# Designing a minibinder against a cyanobacterial DUF1257 protein

A phenylalanine on an exposed strand is the landmark of this site on a DUF1257 domain-containing protein from Cyanobacteriota. A 66-residue minibinder pairs its first strand with that strand and lays a helix against the target's helices.

Target: MSHFSTVKTKLTNRECLVQALQDLKLNPQVHQTAQPLKGYYGGSQGQSAEIIVSGRTIKARADIGFKWNQSSGVYDVIHDSYETVPKLGQDFFSKKLMLAYGQRMVRAKAAELQERFGECAIAESTKGTVQTLRLTFAGHQEVKQFARR

Starting binder: MSDEDKFEIEIAMDIDSETGEGHILAIPRAKNPKLREIALKNTLDIIDMLPEKVYDKENVKVEVKQ

In silico complex, binder last:
Amino acid sequence: MSHFSTVKTKLTNRECLVQALQDLKLNPQVHQTAQPLKGYYGGSQGQSAEIIVSGRTIKARADIGFKWNQSSGVYDVIHDSYETVPKLGQDFFSKKLMLAYGQRMVRAKAAELQERFGECAIAESTKGTVQTLRLTFAGHQEVKQFARR
Amino acid sequence: MSDEDKFEIEIAMDIDSETGEGHILAIPRAKNPKLREIALKNTLDIIDMLPEKVYDKENVKVEVKQ
């Protein structure tokens, strides 16, 4: 019997999650308030999410939802594993999504450091399966801003 | 611009699509010792932000350089 289940995650950053899903070509729908998910038979089964990957994108009959869990401070994944595992693999949310999310977290930190340290060069390269991000900062920025300009 | 005036943070991430295991080599670098401390501290912050279930501690290396 096909139905939604919930997967606990460590996904805390909304923008990085959306960007990771975009990198993986999953075309997420982003809503300010949770919207009903479409299940295998068309009904939501009482499930909703703020970030939705339509089942149509992965040729599945059920949506994938990422729902903010206020008590834990993370996004939970709501999905129908009978639909998603054949399309995305057993470990998609724990590995492939998390790798893409981690890469976006590194880029977000780089942007933060750029604002703090100014003159930042960011170089990206790929060799085989290895992606390298090199951040070069002029170390004088915080000293120059000490005087409250 | 002097080499004493800059620092770098290099993050190399290996995504093994077959196993899904993540590997990280991080290289904070600066000739100036105080900037080297800044580079290292921010490198460790980056590593701490990453999901721990993807990057086991055995698969993360930090190599501080001049």

All structures and outcomes here are computed, and experiments might tell a different story. Mutations are always in the binder, and each mutant is built on and compared with the best design so far.

## 1. Strand and helix

What happens with I9->Y in the first strand and L50->H in the helix?

Result: The mutant ranks far lower. Y9 hydrogen-bonds through its backbone to target F137 instead of L135, while H50 leaves target G102 for K109 and E112. The pose shifts and binder M13 loses its backbone bond to target Q131, suggesting that the strands slip out of register.

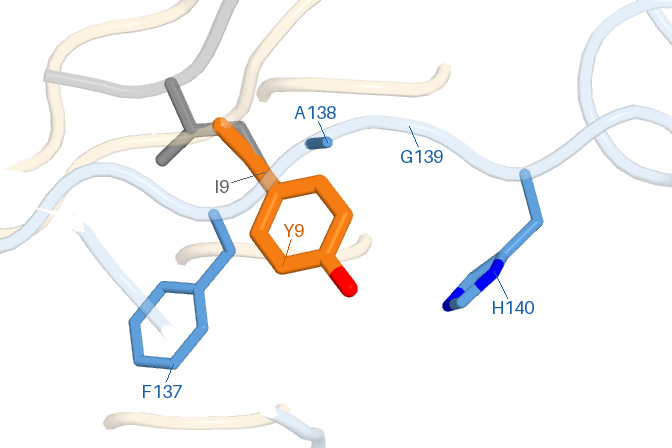
I9->Y near target F137 and G139, with the old side chain gray, the new one orange and target residues blue. Here and below, any dashes link polar atoms that lie close in one sampled model; the text follows the consensus of the predictions, so the two can differ.

## 2. Two tyrosines

Can the first strand take F7->Y and A12->Y?

Result: This is a much poorer predicted binder. Position 7 trades its backbone bond with target F137 for one with G139, and position 12 moves from target T132 to R134. Binder I38 and N42 lose target F117 and L113. The added bulk may displace the strand.

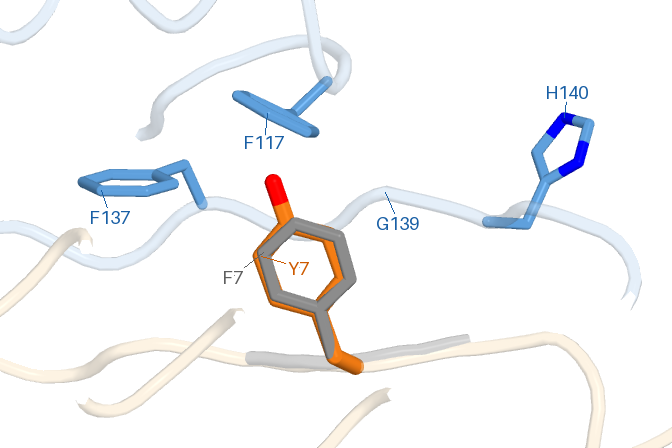
F7->Y with target F117, F137 and G139.

## 3. Resizing helix residues

How do I38->V and I46->Y fare?

Result: Together they are predicted to be harmful. V38 keeps target F117 and adds F146, and Y46 still lies against target K109, but binder L50 loses target G102. The larger ring may unseat that end of the helix.

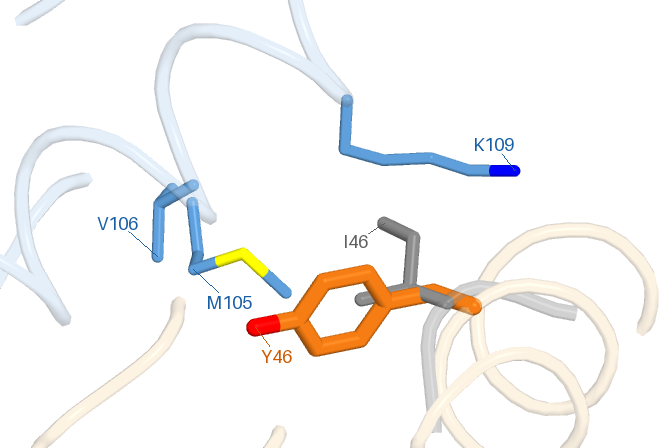
I46->Y beside target M105, V106 and K109.

## 4. Conservative substitutions

What about Y55->F in a loop and V62->I in the third strand?

Result: The mutant ranks higher and is carried forward. F55 touches target L99 as the tyrosine did, position 62 stays off the interface, and binder K6 gains target A138. Shedding a hydroxyl may suit the nonpolar leucine, but neither mutation is tested alone.

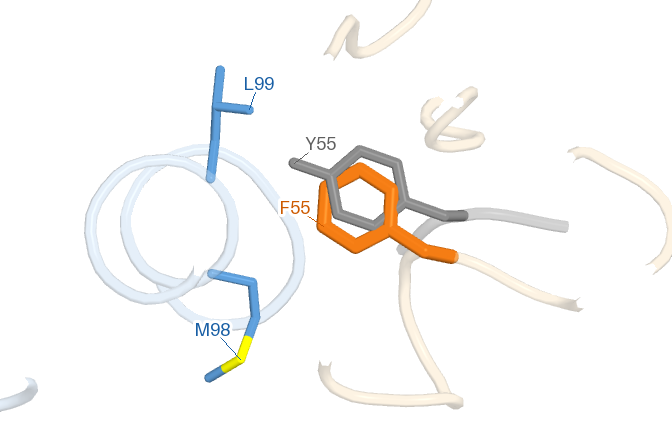
Y55->F beside target M98 and L99.

## 5. Along the first strand

Do E10->L and I15->M help?

Result: A weaker binder is expected. L10 keeps target T132 but cannot form the glutamate's salt bridge to target R134, which binder E8 takes up. M15 retains target K95 and L99. The lost charge is a plausible cause, though methionine's flexibility could also cost.

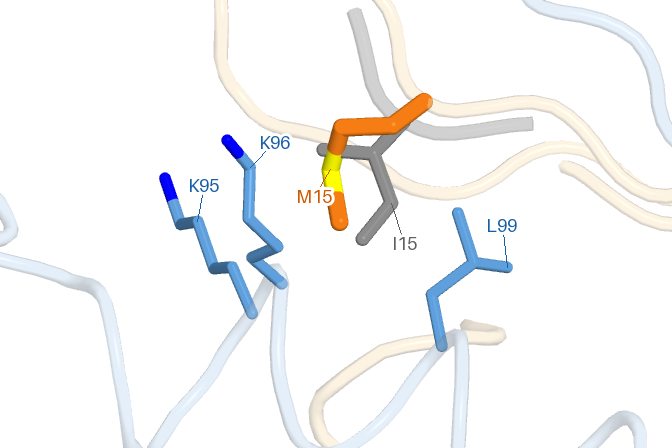
I15->M with target K95 and L99.

## 6. Adding polarity

What follows from G20->S in the second strand and L50->E in the helix?

Result: The design ranks lower. Position 20 only grazes the target either way. E50 moves from target G102 to M105, and binder P51 loses target M98 and Y101. A carboxylate probably suits this largely nonpolar helix face less well than leucine.

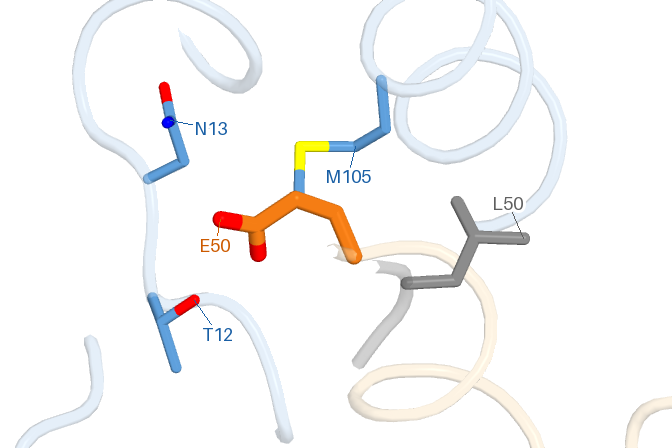
L50->E with target T12, N13 and M105.

## 7. Other hydrophobic shapes

Will the first strand welcome F7->W and I9->M?

Result: The pair makes a poorer predicted binder. W7 still meets target F117 and F137, and both positions keep their backbone bonds. Binder K6 loses target A138 while V54 gains target K95, changes that do little to explain the decline.

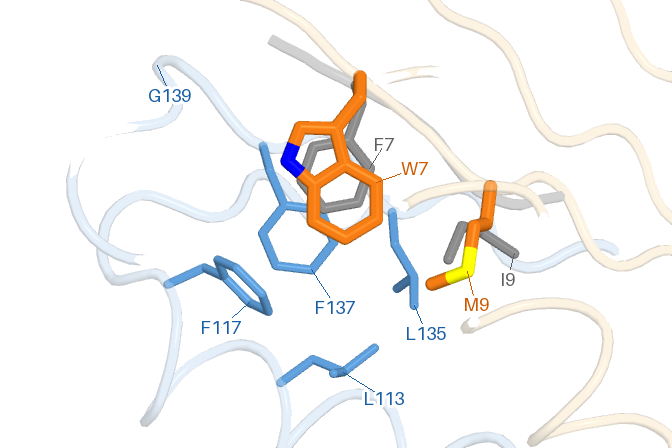
F7->W and I9->M with target F117, L135 and F137.

## 8. Moving a lysine

What comes of K34->I in the helix and F55->K in the loop?

Result: The mutant is expected to be a stronger binder and becomes the best design so far. I34 reaches target F146, where lysine had no lasting contact, while K55 gives up target L99. Binder M13 gains target V106, and K53 gains target S94 and M98. The new nonpolar contacts may outweigh the lost one.

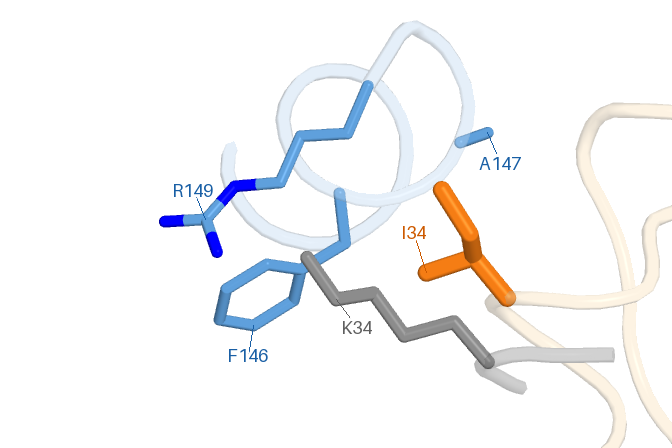
K34->I near target F146, A147 and R149.

## 9. Within the helix

How does the helix respond to N42->D and P51->V?

Result: The combination is predicted to be harmful. D42 stays against target L113, while V51 loses proline's contacts with target M98 and Y101. Charge beside a leucine may be costly, but the two effects cannot be separated here.

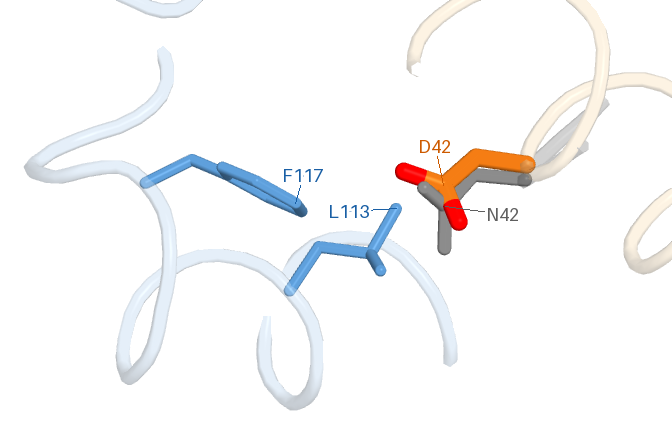
N42->D beside target L113 and F117.

## 10. Where loop meets helix

What do N32->L in the loop and L35->F in the helix do?

Result: The design ranks much lower. Position 32 loses a faint contact with target A147, and F35 swaps leucine's contacts with target V143 and A147 for H140. Binder M13 also loses target G102 and V106. The ring may fit poorly where leucine sat.

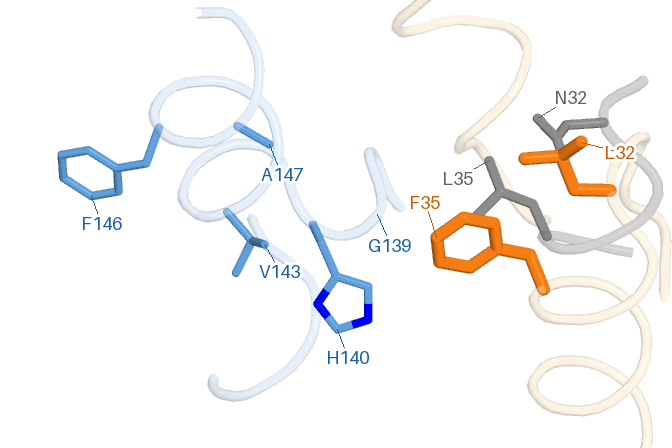
L35->F and N32->L with target H140, V143 and A147.

## 11. Aromatic rings

Is there room for D14->F in the first strand and I46->Y in the helix?

Result: A far weaker binder is expected. F14 keeps target V130 but loses aspartate's hydrogen bond to T129. Y46 adds target M105, V106 and a bond to the G102 backbone, while binder M13 loses V106 and M49 loses K109. The tyrosine may gain contacts at its neighbours' expense.

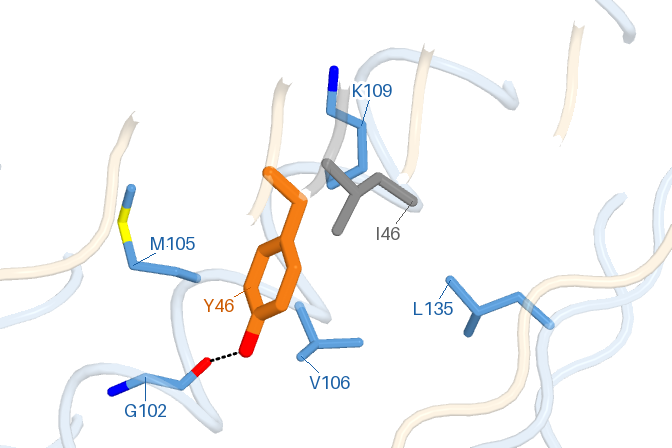
I46->Y among target G102, M105, V106 and K109.

## 12. The end of the helix

What if P51->V is paired with K55->F in the following loop?

Result: This better predicted binder is carried forward. V51 gives up target M98 and Y101, and both it and the previously detached position 55 make backbone hydrogen bonds to target K10. Binder I15 gains a backbone bond to target K95, and S17 bonds to target D91 and K95. Since P51->V also appeared in mutant 9, which ranked lower, its effect may depend on its partner.

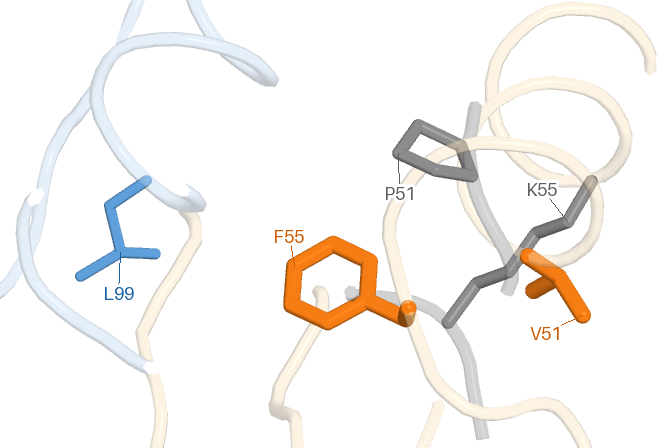
P51->V and K55->F with target L99.

## 13. Strand into loop

How about I15->V in the first strand and S17->E just beyond?

Result: The ranking is about level, so the best design so far stays. V15 still touches target K95 and L99 but loses its backbone bond. E17 replaces serine's bonds to target D91 and K95 with a backbone bond to K95, so this polar network appears adaptable.

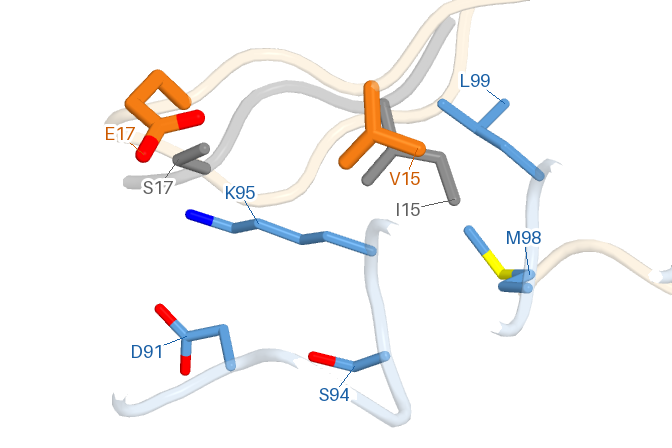
I15->V and S17->E with target D91, K95 and L99.

## 14. Exchanging polarity

Do A12->S in the first strand and N42->L in the helix matter?

Result: They are predicted to be harmless, without earning a place. S12 hydrogen-bonds to target T132, which alanine simply touched. L42 meets target L113 and F117 as asparagine did, while binder I46 loses target K109.

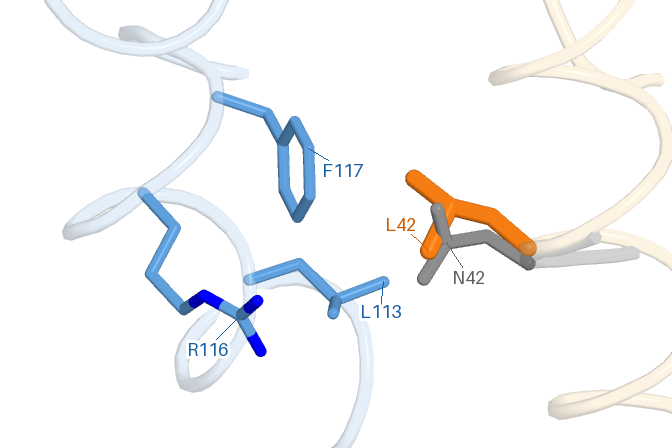
N42->L beside target L113 and F117.

## 15. Both ends of the strand

What changes with K6->Y and M13->L?

Result: Predicted binding hardly moves, and neither is kept. Y6 rests on target T136 and A138, which lysine only brushed. L13 loses target Q103 but keeps G102 and the backbone bond to Q131, so preserved pairing may explain the tolerance.

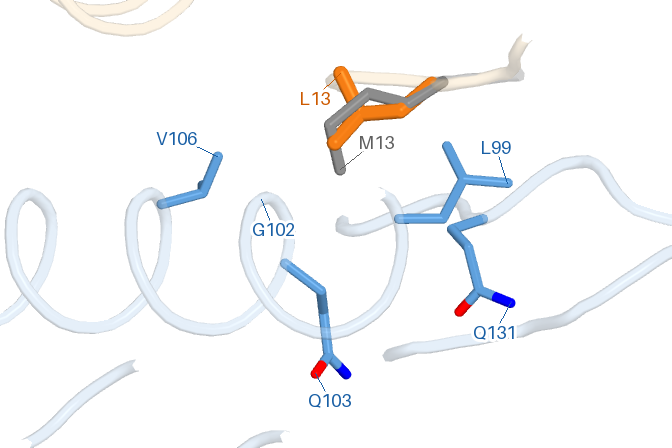
M13->L with target G102, Q103 and Q131.

## 16. Neighbouring helix turns

Can the helix accept I38->Q with N42->L?

Result: The mutant ranks about the same and is set aside. Both positions keep target F117, and L42 keeps L113, though binder L35 and I46 lose target V143 and K109. This patch seems to accept either arrangement of an amide and an aliphatic side chain.

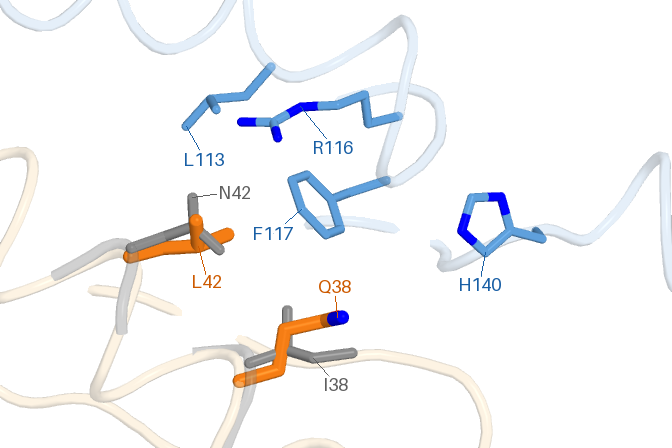
N42->L and I38->Q with target L113 and F117.

## 17. Removing negative charges

What is the effect of D5->N in a loop and E52->A in the helix?

Result: The pair is predicted to be neutral and is not adopted. N5 only skims target K144, which aspartate rested against. A52 keeps the bond to target K10, which uses the backbone and needs no glutamate.

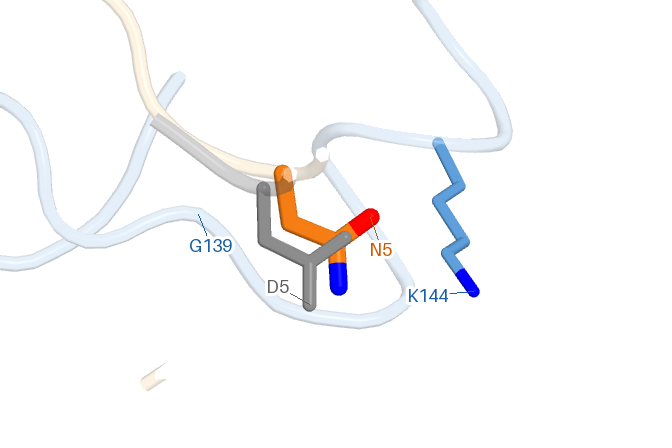
D5->N near target G139 and K144.

## What the target wants

Mutant 12 is the overall best, ranking far above the start with a confidently predicted interface. It carries K34->I, P51->V, Y55->F and V62->I.

Final binder: MSDEDKFEIEIAMDIDSETGEGHILAIPRAKNPILREIALKNTLDIIDMLVEKVFDKENVKIEVKQ

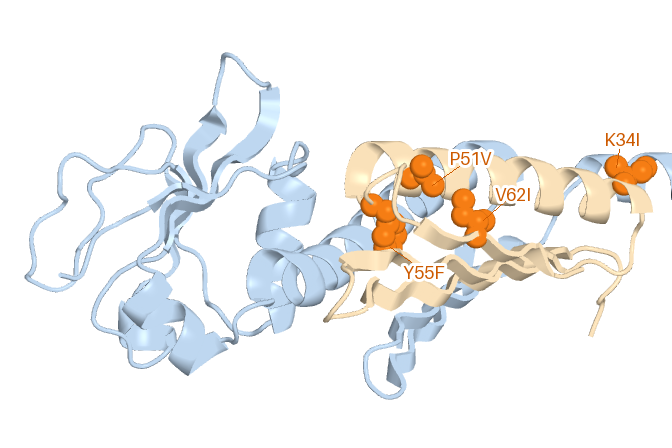
The final complex, with the target pale blue, the binder pale orange and side chains that differ from the start as orange spheres.

The predictions favor a strand held in register, with binder F7, I9, I11 and M13 bonded to the backbones of target F137, L135, L133 and Q131. Along it they favor phenylalanine at 7 against target F117 and F137, glutamate at 10 for target R134, a small residue at 12, and aspartate at 14 for target T129.

On the binder helix, they favor aliphatic side chains at 35, 46 and 50, facing target V143, K109 and V106, and uncharged ones at 38 and 42 by target F117 and L113. Backbone bonds from binder 51, 52 and 55 hold target K10.

The designs to avoid, by these predictions, put aromatic rings at binder 9, 12, 14, 35 or 46, larger rings at 7, or acids at 42 or 50. Because mutations came in pairs, each single-position preference remains an inference.